Mutating a minibinder against a Stenotrophomonas DUF1738 protein

The starting design was a helical minibinder of 67 residues that had no well-defined position on its target, a DUF1738 domain-containing protein from Stenotrophomonas. The structures and the direction of every change in binding were computed, and none was checked by experiment.

Target sequence: MSDQATSYLWEFWKQMTAMFPGKWERENGAAPVKKDGSLTIAGTTWFQVLKGRTVAQHAKGMNCCLTEGREWPPNAGRFLTMCLDIPVMAAVEREMAPGRPQSGFTVLVRSLLDLHVYATADNGFQQRRMLEEAYSRAVQHVVDGKPVPQPVLAVEQEKHGVHLVRDRDSARSAMARAAADLGFGGA

Starting binder sequence: MDLFDLVENPKFQKRMKKAKKELSKKYGVSPDVSGSSAISALNFLMFLYMNGVITEEEAEKKVEELS

Co-folded model of the target and the binder:
């Protein structure tokens, strides 16, 4: 690992230590490197998570750590999902309920499931395992830089029949709904 | 645009050191980060984004310009 990469990893360690006094060091050690300059196990783990992140993605992860106000630091996998703006598994699980609005990430998770098999699984443990596997594949999809689908924000009903009350926003909304009803727009 | 690949790039290191002063002037915000000039400048850019001074697109465009 280069001196510059090591210096950045040290800067990350200092920032996390300041955010989680006493707790970061307890969970991850005081330093990401050993005396001989090689990475500790924790240093290697966090380097692998941080590698491949853009500047904005690192900043999102740091901001989430600051704004959540938790006493304990996230584990490396949770920090990665913070960087990538990925909802927690529990949020995705809540959105699986019928009629709920769905984030684009939940739409992606659903597209990676056979929904019939999921709905007819033998028990809730099997359902959760299927969802966990799809969630992990969806996380990898986002890690690979692939696009997330449009969210499903509400079940809308076409009540207009007629028309136009008035304005461009109403017309644009009607066109979007018509495209979705015919299967052209998706989401 | 892996951040670790950027911090290892000598051109980016030089350009980012200069950019720190320019960004501070442009947005009227003093940098609050010390350390090596390239890394402190990246942390300053992230600080600008986290505080809503620049958008994600502006931050990523700046990184591309300096790469």
């Amino acid at each position: 690992m280069s001196d510059q990469a090591t210096s950045y990893l040290w800067e990350f360690w200092k920032q996390m230590t300041a955010m989680f006094p006493g707790k970061w060091e307890r969970e991850n050690g005081a330093a990401p490197v050993k005396k001989d300059g090689s990475l500790t196990i924790a240093g290697t783990t966090w380097f692998q998570v941080l590698k491949g992140r853009t500047v904005a993605q690192h900043a999102k992860g740091m901001n989430c750590c600051l704004t959540e106000g938790r006493e304990w630091p996230p584990n490396a996998g949770r920090f990665l999902t913070m960087c990538l703006d990925i909802p927690v598994m529990a949020a995705v699980e809540r959105e699986m309920a019928p009629g709920r609005p769905q984030s684009g990430f939940t739409v992606l998770v659903r597209s990676l499931l056979d929904l019939h098999v999921y709905a007819t699984a033998d028990n809730g443990f099997q359902q959760r395992r299927m969802l966990e596997e799809a969630y992990s594949r969806a996380v990898q999809h986002v890690v690979d830089g692939k696009p997330v689908p449009q969210p499903v924000l509400a079940v809308e009903q076409e009540k207009h029949g007629v028309h136009l009350v008035r304005d461009r926003d109403s017309a644009r909304s009607a066109m979007a709904r018509a495209a979705a009803d015919l299967g052209f727009g998706g989401a | 645009m892996d951040l670790f690949d950027l911090v290892e790039n000598p051109k980016f290191q030089k350009r980012m050191k200069k950019a720190k002063k320019e960004l501070s002037k442009k947005y009227g915000v003093s940098p609050d980060v010390s350390g090596s000039s390239a890394i402190s400048a990246l942390n300053f850019l992230m600080f600008l984004y986290m505080n809503g001074v620049i958008t994600e697109e502006e931050a990523e465009k700046k990184v591309e310009e300096l790469s």

Each variant was made from the best design up to that point, called the parent, and compared with it. All mutations were in the binder.

The double mutation I39F/N43T, in helix 3, was predicted to bind about as tightly as the parent. The new F39 ring lay against target E11, and the T43 hydroxyl formed a hydrogen bond to the same glutamate. These plausible contacts brought no overall advantage, so the starting design remained the parent.

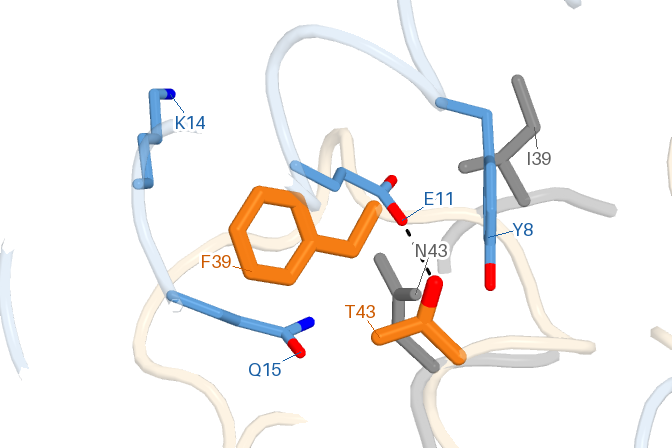
I39F/N43T with target Y8, E11, K14 and Q15, the old binder overlaid on the new pose, with old side chains in gray, new ones in orange and target residues in blue. Throughout, dashed lines are the polar contacts of just the one model drawn; the text counts only contacts that most of the models share.

E8Q/E56I was predicted to bind more weakly. It removed negative charges from helices 1 and 4, substituting a neutral amide and a branched hydrocarbon. Neither design could be placed reliably on the target, so no contact explained the loss, and the two effects could not be separated.

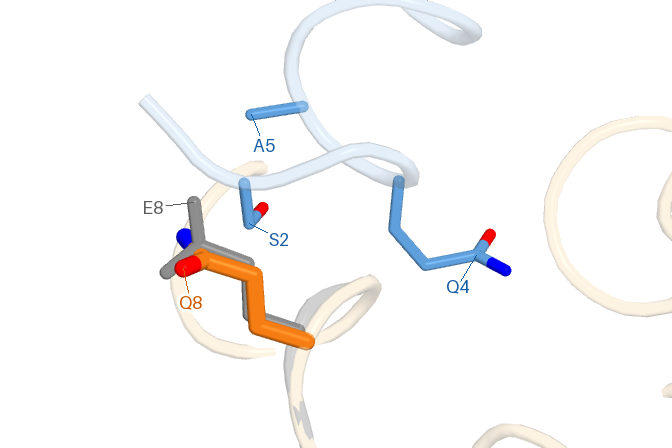
E8Q with target S2, Q4 and A5.

M46I, in helix 3, left predicted binding essentially unchanged. Trading flexible methionine for the stiffer isoleucine kept the position hydrophobic, but the binder's placement stayed uncertain, and the mutation was not kept.

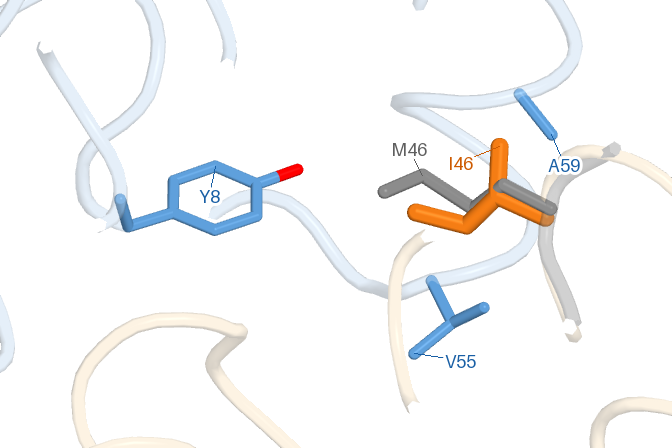
M46I with target Y8, V55 and A59, the old binder overlaid on the new pose.

With E60L, in helix 4, the binder was predicted to bind more weakly. A charged side chain had become a greasy one, but without a dependable model of the complex the cause remained unclear.

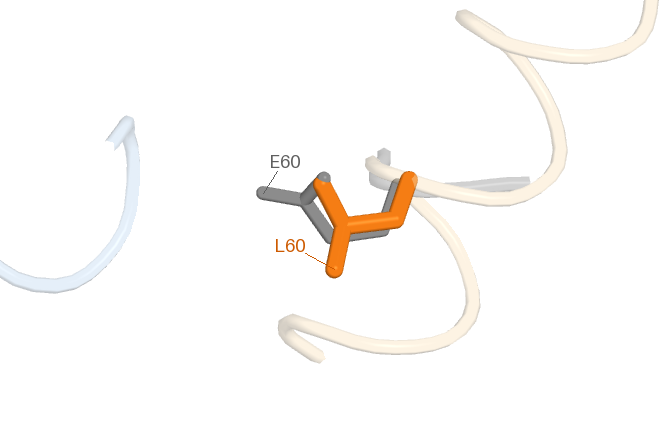
E60L, the old binder overlaid on the new pose, with no target residue near enough to draw.

N43S made little difference to predicted binding. The short serine in helix 3 only grazed target Y8, E11 and Q15, perhaps reaching too little of the surface to help. The parent kept its asparagine.

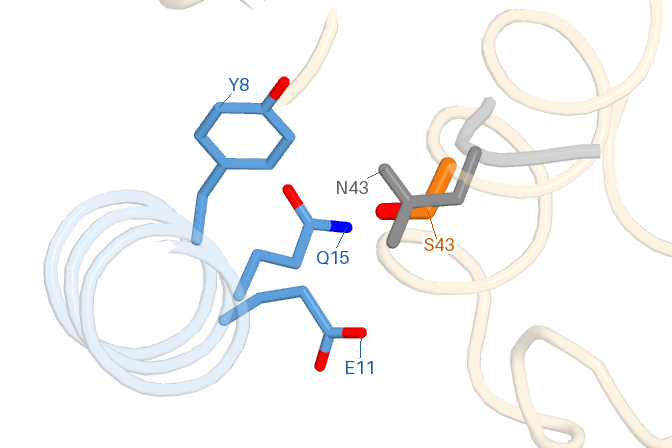
N43S with target Y8, E11 and Q15.

The F4L variant, mutated in helix 1, was predicted to bind more weakly. Leucine preserved the hydrophobic character but lacked the broad, flat ring. This suggested that size or shape mattered here, although the pose was too uncertain to show how.

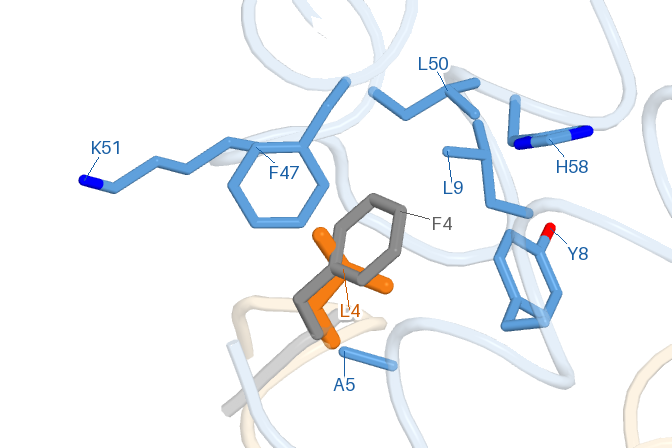
F4L with target A5, Y8, L9, F47, L50, K51 and H58.

Y49E, in helix 3, was predicted to bind more weakly than the parent. It exchanged a large aromatic side chain for a smaller, charged one, and there were no trustworthy contacts to explain the result. The starting design was still the parent.

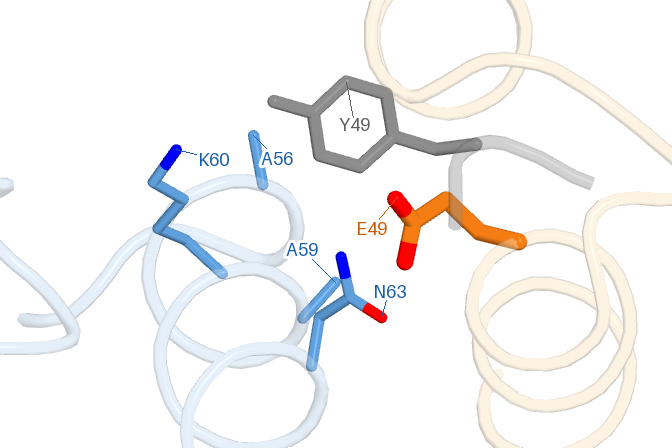
Y49E with target A56, A59, K60 and N63.

The double mutation L3T/I39V was predicted to bind more tightly, and the binder now took up a defined position. In helix 1, T3 packed against target Y8, T54 and V55, while its backbone formed a hydrogen bond with the backbone of target R53. In helix 3, V39 rested on target S7, Y8 and E11. Both side chains were smaller than those they replaced, which may have let the two helices settle around target Y8. Neither was tried alone, so the credit belonged to the pair. This variant became the parent.

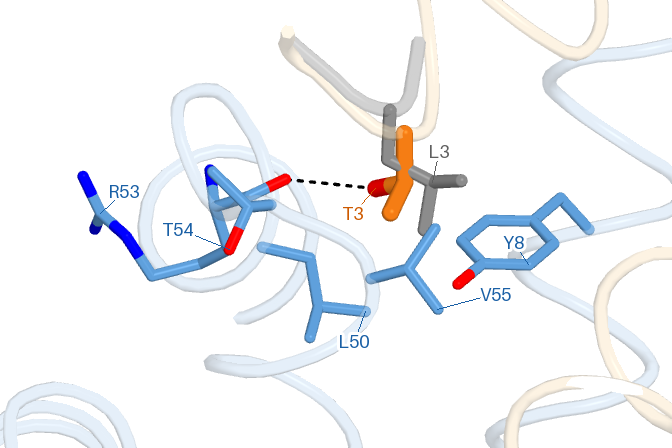
L3T with target Y8, L50, R53, T54 and V55.

Against this parent, F4V/K25I was predicted to bind more weakly. Binder F4 had nestled among target A5, Y8, F47, L50 and K51, a largely hydrophobic pocket, whereas binder K25 in helix 2 had made no lasting contact. The variant lost its defined pose. Valine was probably too short to fill the pocket, though a contribution from K25I could not be excluded.

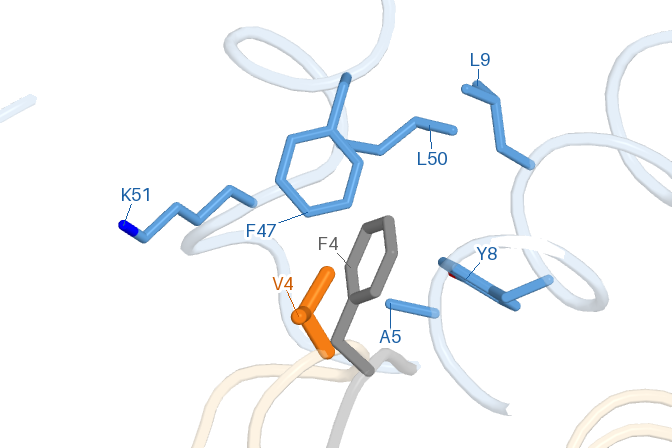
F4V with target A5, Y8, L9, F47, L50 and K51.

F4V/K26G was predicted to bind far more weakly. Again the ring was gone from the pocket and the placement became uncertain. Binder K26 had no consistent contact with the target, but glycine tends to destabilize helices, so a looser helix 2 might explain why this pair fared worse than the preceding one.

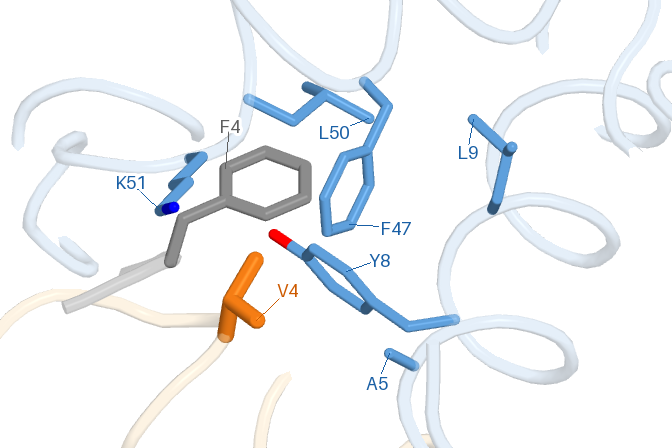
F4V, from F4V/K26G, with target A5, Y8, L9, F47, L50 and K51.

With V7L, in helix 1, the binder was predicted to bind far more tightly. Valine had touched target Q4 and Y8, while leucine packed on Y8 alone. Nearby, binder T3 gained a hydrogen bond to the backbone of target V55 and packing against target H58, giving up its packing on target T54. Packing was also lost between binder E8 and target S2, and between binder L42 and target Y8. Leucine reaches farther than valine and suits a helix better, so it may have reseated helix 1 and improved the fit of T3. The benefit of a mutation can thus lie partly at another position. V7L was carried forward.

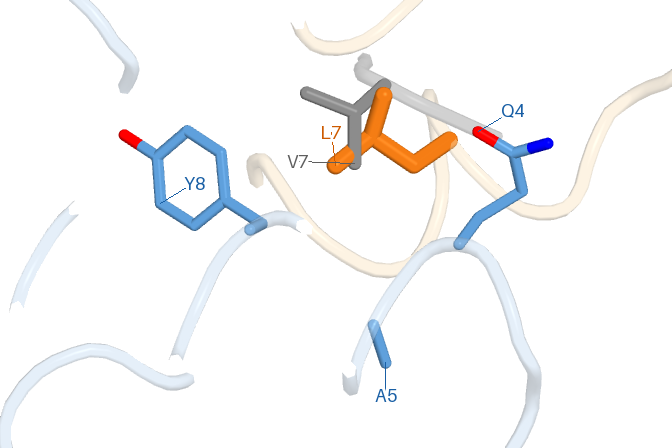
V7L with target Q4, A5 and Y8.

E60N was predicted to bind more weakly than this new parent. The glutamate had only brushed target T54 and A56, and asparagine kept just a faint contact with A56. Such marginal contacts explained little. Since leucine had also been unfavorable here, the negative charge itself may have been useful.

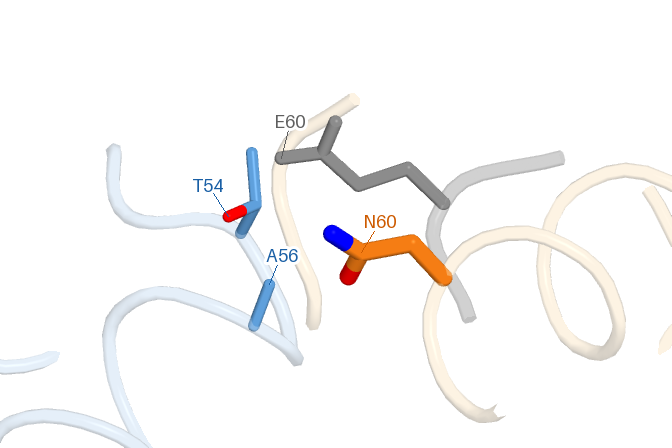
E60N with target T54 and A56.

The F4N/E56I variant was predicted to bind far more weakly, and its position on the target was no longer clear. A small polar amide replaced the ring that had filled the hydrophobic pocket, while isoleucine removed the salt bridge from binder E56 to target K60. Either loss could have been costly, and their shares were unknown.

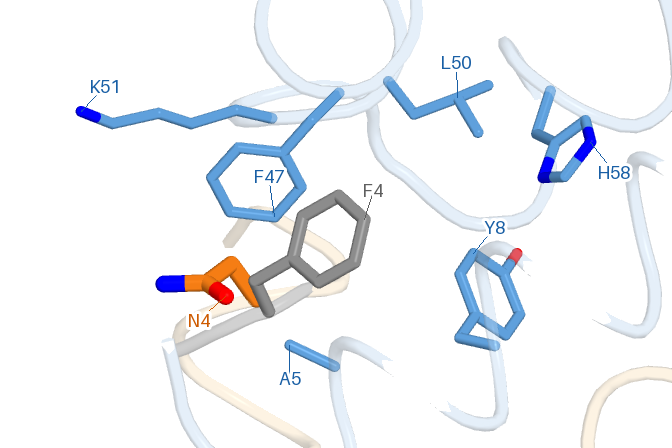
F4N with target A5, Y8, F47, L50, K51 and H58.

Y49E, now made in the L3T/V7L/I39V parent, was predicted to bind far more weakly. Tyrosine had covered target A59, which glutamate scarcely reached. Elsewhere, binder D2 lost its packing on target G52, binder N43 its hydrogen bond to target Q15, and binder E56 its salt bridge to target K60. A carboxylate is a poor partner for an alanine methyl group, and the scattered losses suggested that the ring had helped to steady the whole interface.

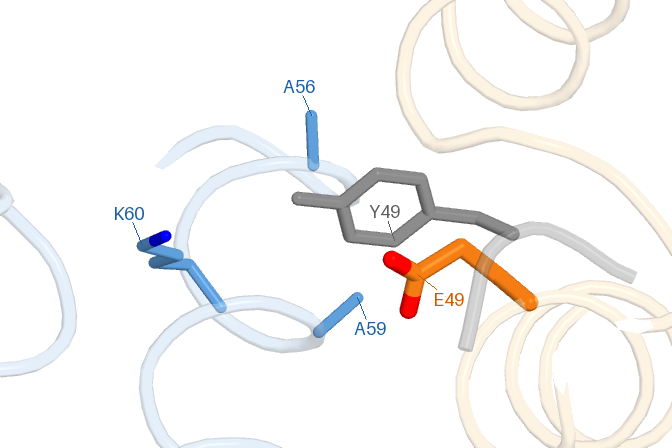
Y49E with target A56, A59 and K60.

With F4Y, the binder was predicted to bind more weakly. Tyrosine kept the packing on target A5, Y8, F47, L50 and K51 and added a hydrogen bond to the backbone of A5. Binder E60 also gained hydrogen bonds to target T54 and the backbone of target A56. However, binder T3 lost its packing against target V55 and H58. Accommodating the hydroxyl may have shifted helix 1, and burying a polar group costs its interactions with water. The added hydrogen bonds apparently did not compensate, and the parent kept F4.

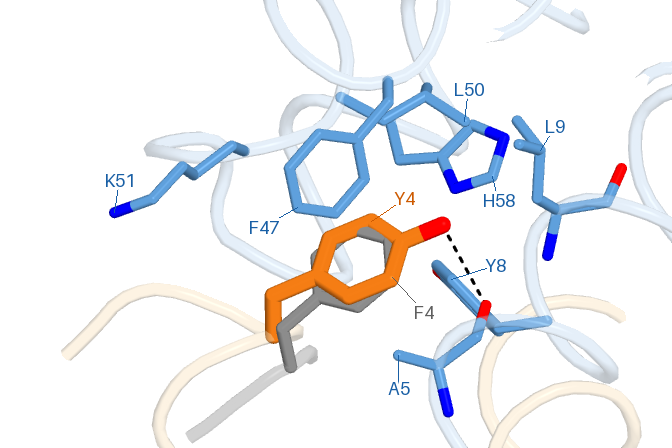
F4Y with target A5, Y8, L9, F47, L50, K51 and H58.

A59L, in binder helix 4, was predicted to bind far more tightly. The alanine had made no persistent contact with the target, whereas leucine reached across to pack on target A56. Binder Q13 lost its packing on target Q4. The longer side chain probably filled a gap over a nonpolar part of the surface, and the mutation was kept.

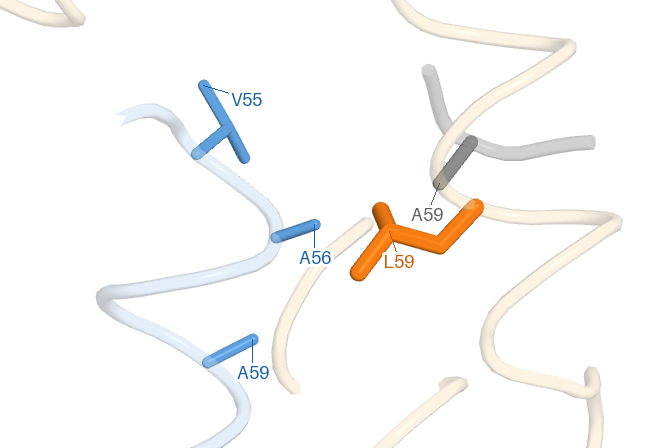
Binder mutation A59L with target V55, A56 and A59.

The best design overall carried L3T/V7L/I39V/A59L. It had a confidently modelled interface and was predicted to bind far more tightly than the starting design.

Final binder sequence: MDTFDLLENPKFQKRMKKAKKELSKKYGVSPDVSGSSAVSALNFLMFLYMNGVITEEELEKKVEELS

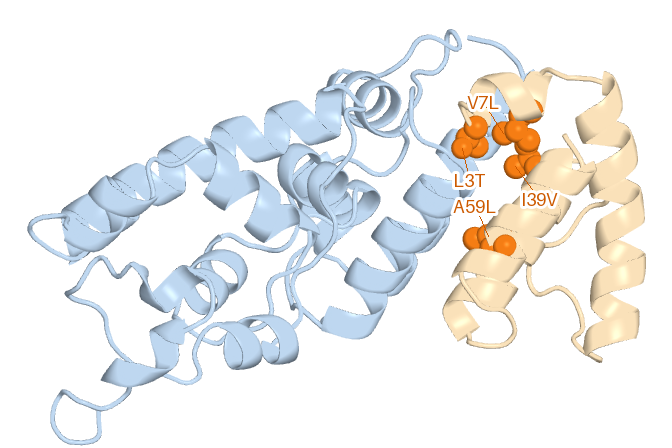
The whole final complex, with the target in pale blue, the binder in pale orange and the side chains that differ from the start as orange spheres.

The predictions favored a binder that anchored helix 1 around target Y8. Binder position 4 did best with phenylalanine in the pocket lined by target A5, Y8, F47, L50 and K51, and position 7 with leucine against Y8. The small branched residues T3 and V39 were favored as a pair, with T3 hydrogen bonding to the target backbone from R53 to V55. Along the target helix beginning at V55, nonpolar coverage was preferred, with binder L59 on target A56 and the aromatic binder Y49 on target A59 and N63. Binder L42, M46, M50 and V63 extended this patch in the final model. Salt bridges ran from binder D2 and D5 to target K51 and from binder E56 to target K60, though their individual worth was not tested.

The changes to avoid, according to the predictions, were a smaller or more polar side chain at binder position 4, even one that added a hydrogen bond, an acid in place of the ring at position 49, and leucine or asparagine in place of the glutamate at position 60.